Mutations in a minibinder designed against an XRE family transcriptional regulator

The target is an XRE family transcriptional regulator from Eubacteriales.

Target sequence: MKKAKSTGELTNAIIQTTDIKGYISDNDKEFIHKPFHTILMDIIVEKDLDNKDVIEKSSLNRVYFYHLLSGKRKPSRNKVIQLAFGLGLDLDETQQLLKISRMKELYSKLKRDAIIIYAISNKMSLVEAEILLEEEDAEIICT

Starting binder sequence: IDDDDDDDDENDEDLAEDLIVLIRGVKEYPGNEKKTEKFKRMIRDFVEDVDDEEIMAAFEEFLREEED

Here is the predicted structure of the unmutated complex.
Amino acid sequence: MKKAKSTGELTNAIIQTTDIKGYISDNDKEFIHKPFHTILMDIIVEKDLDNKDVIEKSSLNRVYFYHLLSGKRKPSRNKVIQLAFGLGLDLDETQQLLKISRMKELYSKLKRDAIIIYAISNKMSLVEAEILLEEEDAEIICT
Amino acid sequence: IDDDDDDDDENDEDLAEDLIVLIRGVKEYPGNEKKTEKFKRMIRDFVEDVDDEEIMAAFEEFLREEED
Repeated sequence: MKKAKSTGELTNAIIQTTDIKGYISDNDKEFIHKPFHTILMDIIVEKDLDNKDVIEKSSLNRVYFYHLLSGKRKPSRNKVIQLAFGLGLDLDETQQLLKISRMKELYSKLKRDAIIIYAISNKMSLVEAEILLEEEDAEIICT
Repeated sequence: IDDDDDDDDENDEDLAEDLIVLIRGVKEYPGNEKKTEKFKRMIRDFVEDVDDEEIMAAFEEFLREEED
């Protein structure tokens, strides 16, 4: 349903425009308008997920999870990564969630991030990913 | 600065407020009956997890109003 332009196409159009106000008006639909908690709710509803299952698989505190869902709290990068496991996101979905949360994407040239990319891409659990991180002397996710 | 990793110190007293926000969101989740029912299921999971008499009563009253 979405006719989204690539970020490369948007960037090129921004660089080329001589009328930034006109660009903004014409491209309002391309901008991110939803807060994190709304995006989180949409994912849970769209994927028909159980809250208890998401909480368990993400290793998040129950109360904190509901604060995220209501918008009372905003997650750190590690919490977004925990949610990626809890929501069962693939790599593309995880990178998009990080991006819209204004967090650094997972970057394959950073060892910790490479291990997380591997874990998500191979459908490993958060617990399994933590074991790999610990074995490679990388900072764990759940602190 | 809103980067908050401290998730284990939360007080259960705040959950009623969270429920109210989510219930309000049902009224703003328009158009698609199937998505609305999934959203209500999400809230029902929350209500059952909280196990608080006042919260349960508020949710039951909300459901009665929707069935009118």

All structures and changes in binding described here are computational predictions, not measurements.

The first step changes binder Asp2 to Asn, Lys38 to Ala and Asp49 to Ser. Asp2 has no stable contact, Lys38 rests against target Val45 and Asp48, and Asp49 touches target Lys52, forms a salt bridge with Arg62 and hydrogen-bonds to Tyr66. The calculation disfavors the set, and the starting design remains the incumbent. No reliable pose emerges. Shortening two interface side chains may be responsible, but their effects cannot be separated.

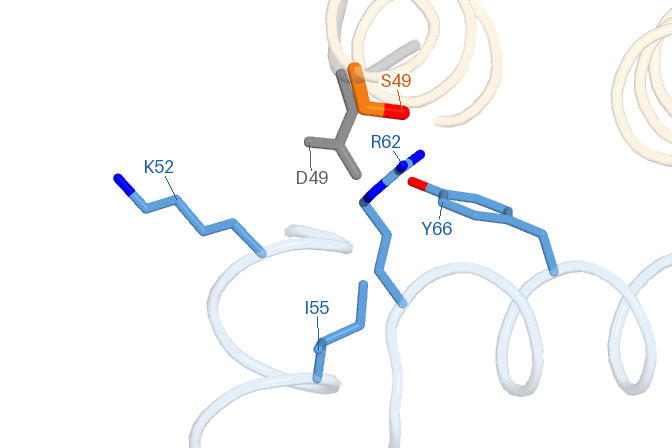
Asp49 to Ser near target Lys52, Arg62 and Tyr66, with the old side chain gray, the new one orange and target residues blue. These views use one predicted model apiece and draw its polar contacts as dashes; some don't hold up in repeat predictions, and the text doesn't count them.

The second step mutates Leu22, which lies against target Leu69 from the binder's first helix, to Phe. The variant is predicted to bind worse and is dropped. Its placement is uncertain, and the larger, rigid ring may not fit where leucine does.

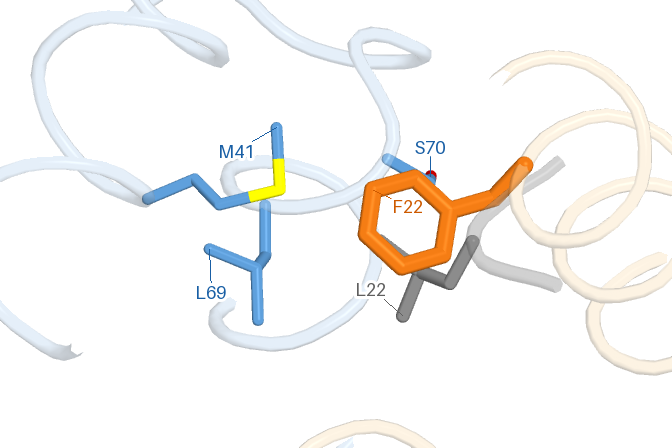
Leu22 to Phe near target Met41, Leu69 and Ser70.

Next, Asp45 in the second helix becomes Gln. The aspartate touches target Asn51 and sits near the like charge of Asp50. Predicted affinity is essentially unchanged, and the incumbent stays. Gln45 removes the charge and hydrogen-bonds to the backbone of target Asn51, without evident benefit.

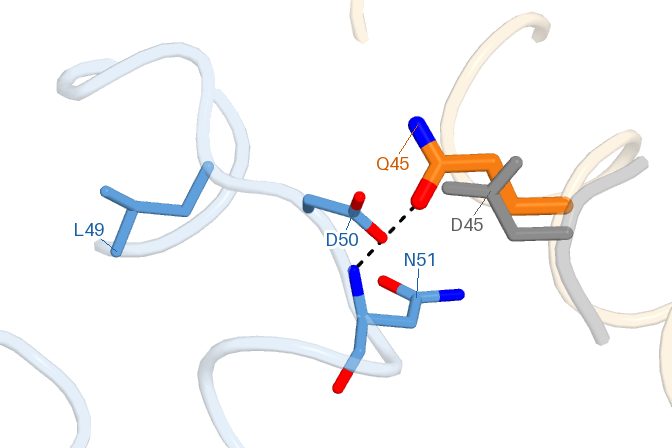
Asp45 to Gln near target Leu49, Asp50 and Asn51.

Step four changes Asp18, a first-helix residue hydrogen-bonded to target His67 and Ser70, to Gln. The calculation strongly disfavors it, and it is not kept. With no dependable pose, one can only infer that this design relies on the aspartate's hydrogen bonds.

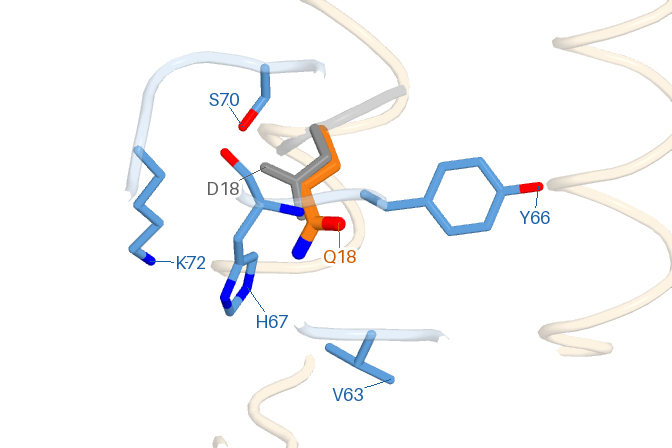
Asp18 to Gln near target Tyr66, His67, Ser70 and Lys72.

Step five combines Asp2 to Glu, Lys38 to Arg and Asp45 to Gln, replacing a free loop residue, the lysine on target Val45 and Asp48, and the aspartate beside target Asp50. Predicted affinity increases, and this variant becomes the incumbent. Glu2 grazes target Ser76, Arg38 hydrogen-bonds to the backbone of target Val45 and Glu46, and Gln45 bonds to target Asp50 and the Asn51 backbone. Binder Arg41 also gains a salt bridge with target Asp50 and nearby backbone bonds. Additional hydrogen-bond donors plausibly suit this acidic patch, though no single mutation can be credited.

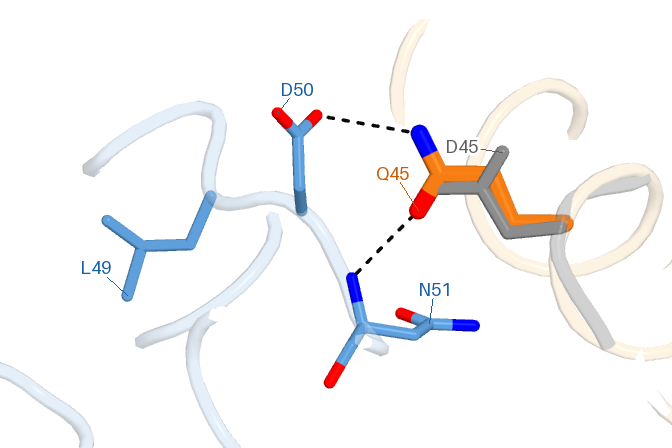
Asp45 to Gln, within the triple mutant, near target Leu49, Asp50 and Asn51.

In step six, Glu2, in marginal contact with target Ser76, becomes Gln. The calculation is indifferent, so Glu2 stays. Gln2 has no lasting partner, and the salt bridge from binder Asp14 to target Lys72 lapses. The charge at position 2 appears dispensable.

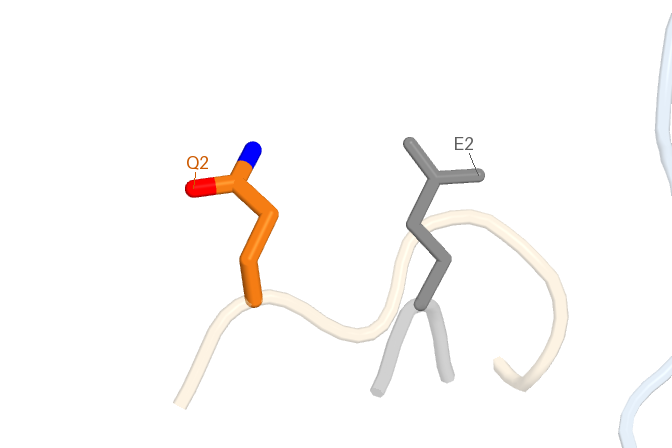
Glu2 to Gln, with the old binder laid onto the new pose and no target residue close enough to draw.

Step seven lengthens Asp4, a loop residue salt-bridged to target Arg73, to Glu. Predicted binding is about the same, and the mutation is not adopted. Glu4 loses the bridge, which may matter little in a loop with many other acidic residues.

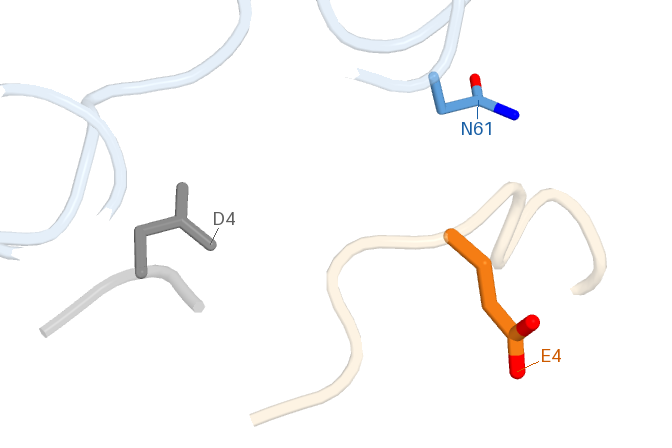
Asp4 to Glu near target Asn61, with the old binder laid onto the new pose.

Step eight replaces Phe46, which meets target Tyr66 from the second helix, with Leu. Predicted affinity decreases sharply, and Phe46 is retained. The variant has no convincing pose, suggesting that hydrophobicity alone cannot replace the phenyl ring against the tyrosine.

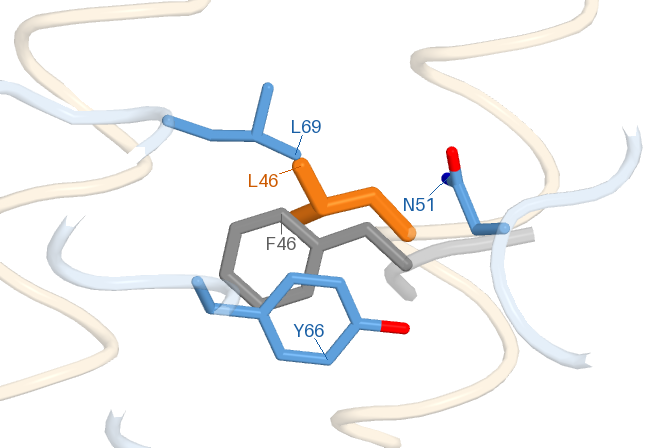
Phe46 to Leu near target Asn51, Tyr66 and Leu69.

Step nine changes the same Phe46, on target Tyr66, to Val. This variant is predicted to bind worse and is discarded. Val46 still reaches the tyrosine, as does binder Val50 now, but binder Met42 loses target Leu69. The smaller side chain probably fills this hydrophobic site less well, although the contacts do not explain why Val costs less than Leu.

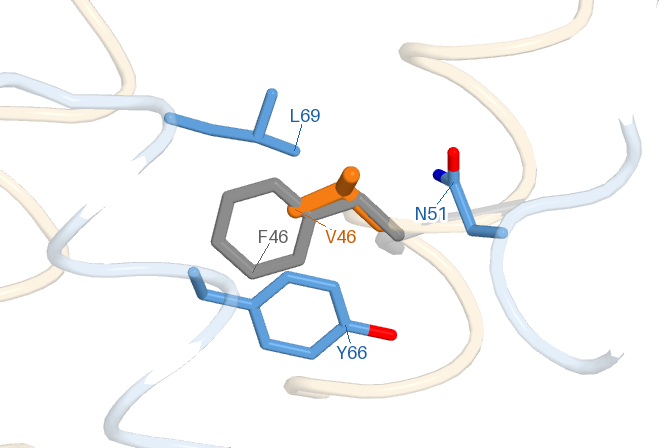
Phe46 to Val near target Asn51, Tyr66 and Leu69.

Step ten mutates Asp18 to Glu. In the incumbent, the aspartate touches target Ser70 and hydrogen-bonds to His67. The mutation is heavily disfavored by the calculation and is set aside. No credible pose results, and the added length may misplace the negative charge.

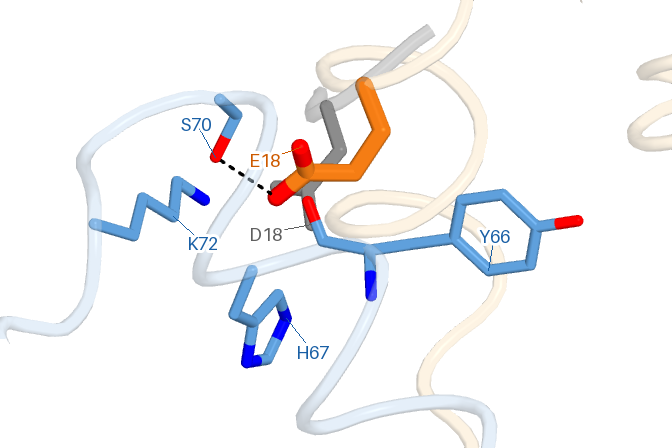
Asp18 to Glu near target Tyr66, His67, Ser70 and Lys72.

Step eleven changes Arg41 to Met. From the second helix, the arginine forms salt bridges with target Asp48 and Asp50 and bonds to the Asp48 and Leu49 backbone. Predicted affinity hardly moves, and the incumbent stands. Met41 of the binder makes no persistent contact, so these polar interactions seem to add little, perhaps because water competes for them.

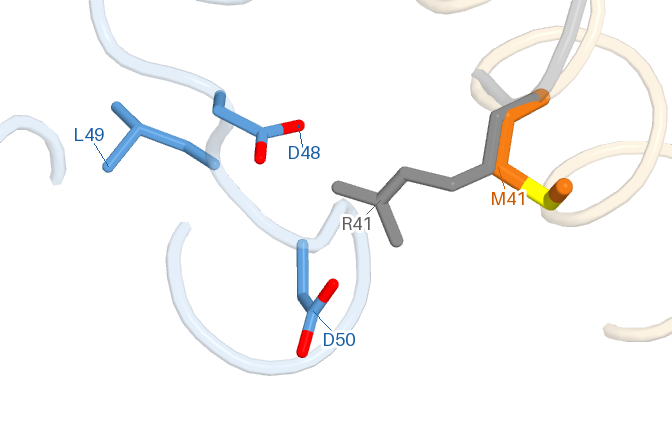
Arg41 to Met near target Asp48, Leu49 and Asp50.

Step twelve makes Arg38 to Ala, Phe39 to His and Phe46 to Arg. The arginine bonds to the backbone of target Val45 and Glu46, Phe39 covers target Met41 and Val45, and Phe46 contacts target Tyr66. The variant is predicted to bind much worse and is rejected. It cannot be placed with confidence. Polar groups at hydrophobic sites and the truncation at 38 could all contribute.

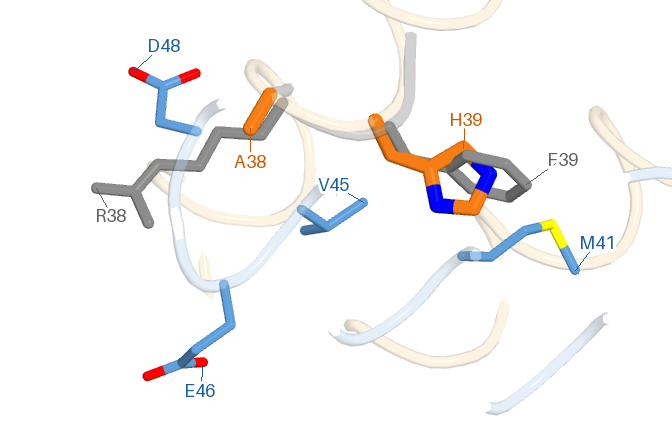
Arg38 to Ala and Phe39 to His near target Met41, Val45, Glu46 and Asp48.

Step thirteen applies Asp18 to Gln to the current incumbent, where the aspartate lies against target His67 and Ser70 and hydrogen-bonds to the histidine. The calculation favors the mutation, and it is carried forward. Gln18 rests on target Ser70, binder Asp14 takes over the bond to His67, and binder Leu15 leaves target Val63. The contrast with step four shows a dependence on background. Asp18 had already lost its bond to target Ser70 here and may have been easier to replace.

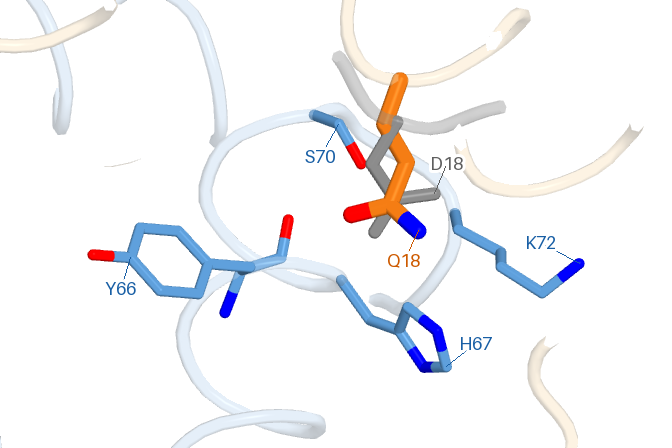
Asp18 to Gln near target Tyr66, His67, Ser70 and Lys72.

Step fourteen introduces Asp5 to Lys, Gln18 to Leu and Phe46 to Tyr, at positions that respectively brush target Tyr64, touch Ser70 and contact Tyr66. A large decrease in predicted affinity follows, and none is kept. Lys5 finds no partner, Leu18 contacts target Tyr66 and Ser70, and Tyr46 remains on Tyr66. A positive charge facing a basic surface, the loss of polarity at 18 or the added hydroxyl might each be at fault.

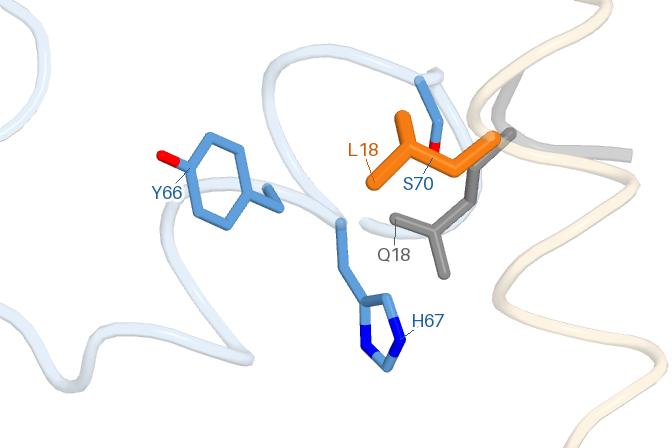
Gln18 to Leu near target Tyr66, His67 and Ser70.

In step fifteen, Glu28, a first-helix residue with no regular target contact, becomes Ser. The variant is predicted to bind better and replaces the incumbent. Ser28 also makes no stable contact, but neighboring Tyr29 now packs against target Val45. The effect is probably indirect, perhaps letting the adjoining loop settle closer.

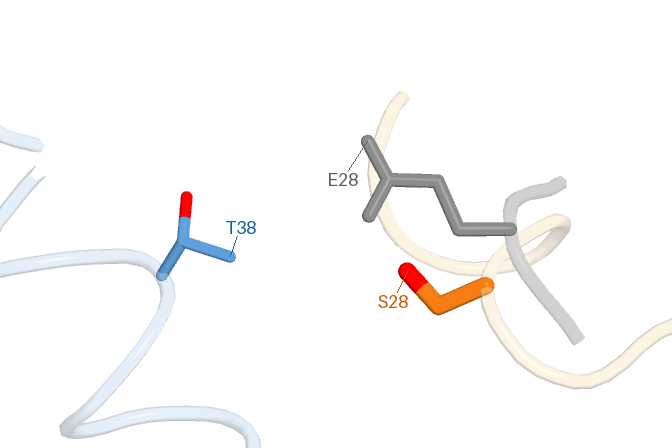
Glu28 to Ser near target Thr38.

Step sixteen changes Gly25, another first-helix residue without a steady target partner, to Ala. Predicted affinity drops steeply, so the glycine stays. Ala25 gains no contact, while the acidic N-terminal loop rearranges, with Asp3 leaving target Arg73 and Asp6 leaving Tyr64 and Lys79 as Asp5 and Asp7 make new contacts. These distant changes do not explain the loss, though the methyl group might disturb the binder's own packing.

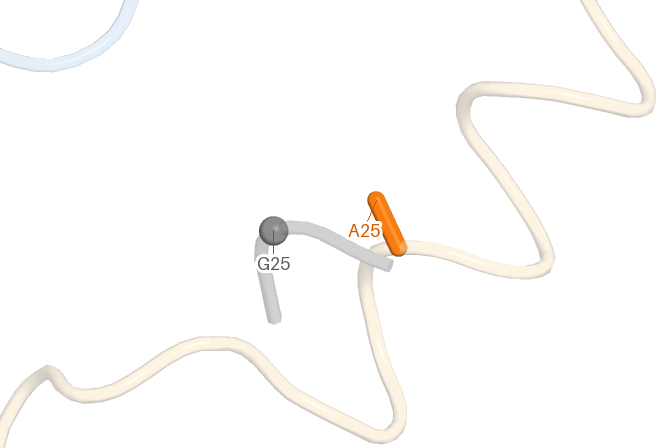
Gly25 to Ala, with no target residue close enough to draw.

Step seventeen combines Asp8 to Gly, Phe39 to Thr and Gln45 to Gly. Loop residue Asp8 lies on target Val63 and Tyr64, hydrogen-bonds to His67 and pairs with Arg73. Phe39 covers target Met41 and Val45, and Gln45 bonds to target Asp50 and Asn51. The calculation strongly disfavors the combination, which is dropped. The pose shifts and all three replacements only skim the target, consistent with too much side chain being removed at once.

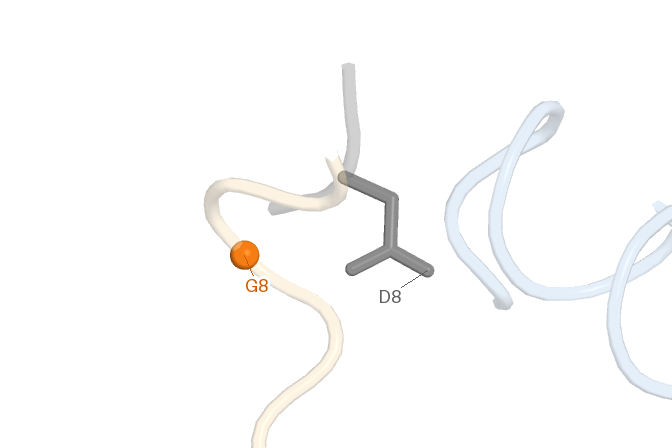
Asp8 to Gly, with the old binder laid onto the new pose and no target residue close enough to draw.

Step eighteen makes Asp8 to Glu, Tyr29 to Asn and Gln45 to Glu. Asp8 engages target His67 and Arg73, Tyr29 hydrogen-bonds to target Asp42 and touches Val45, and Gln45 bonds to target Asp50 and Asn51. This variant is predicted to bind far worse, leaving the incumbent in place. No trustworthy pose is found. Possible causes include the lost ring at 29, the longer reach at 8 and an acid returning beside target Asp50.

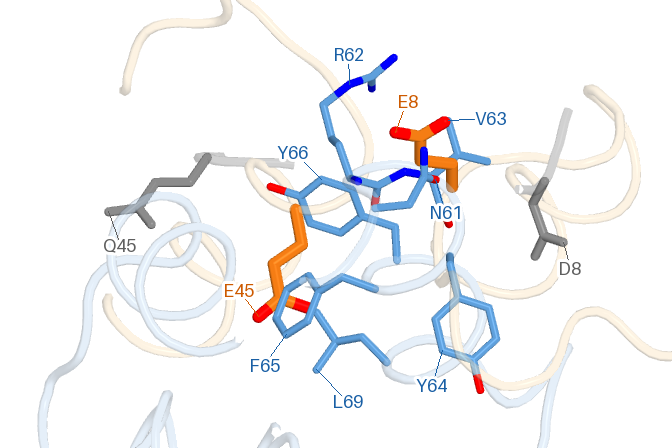
Asp8 to Glu and Gln45 to Glu near target Arg62, Val63, Tyr64 and Tyr66, with the variant laid onto the earlier pose.

Step nineteen mutates Lys35 to Ser. This second-helix lysine lies along target Val45 and forms a salt bridge with Glu46. Predicted affinity decreases greatly, and Lys35 is kept. Ser35 only grazes the valine, the bridge disappears and the pose shifts. Lysine probably helps position the helix through both its aliphatic stem and its charge.

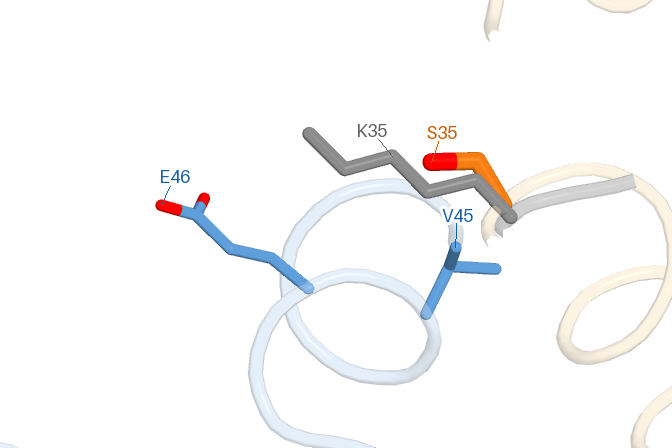
Lys35 to Ser near target Val45 and Glu46.

The best design is the incumbent from step fifteen, carrying Asp2 to Glu, Asp18 to Gln, Glu28 to Ser, Lys38 to Arg and Asp45 to Gln. It has a confidently modelled interface and is predicted to bind far better than the starting design.

Final binder sequence: IEDDDDDDDENDEDLAEQLIVLIRGVKSYPGNEKKTERFKRMIRQFVEDVDDEEIMAAFEEFLREEED

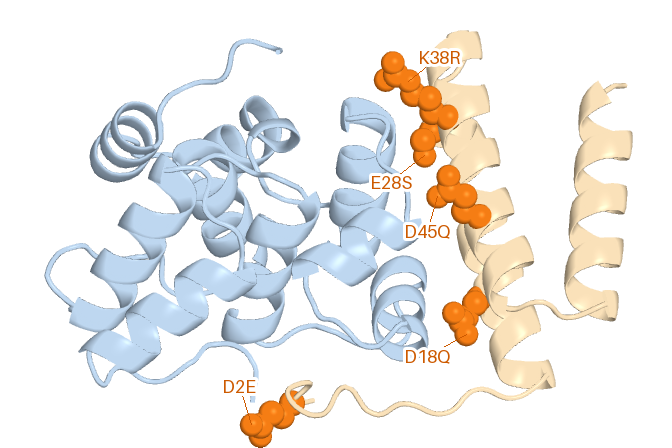
The final complex, with the target pale blue, the binder pale orange and side chains that differ from the start as orange spheres.

The predictions favor a hydrophobic center, with binder Phe46 on target Tyr66 and Leu22 on Leu69. Binder Phe39 and Met42 complete it around target Met41, although neither was tested alone. Toward the target's acidic edge, they favor a long basic residue at binder position 35, facing Glu46, and the combination containing Arg38 and Gln45, while Arg41 is replaceable. The binder's acidic loop, including Asp8, lies along the basic surface around target Arg73 and Lys79 and tolerates conservative changes at 2 and 4. With the other retained mutations present, Gln is preferred at binder position 18, beside target His67 and Ser70, and Ser at 28. The calculation argues against aliphatic replacements for Phe46, Phe at 22, Glu at 18, shortening Lys35 and even an added methyl group at Gly25.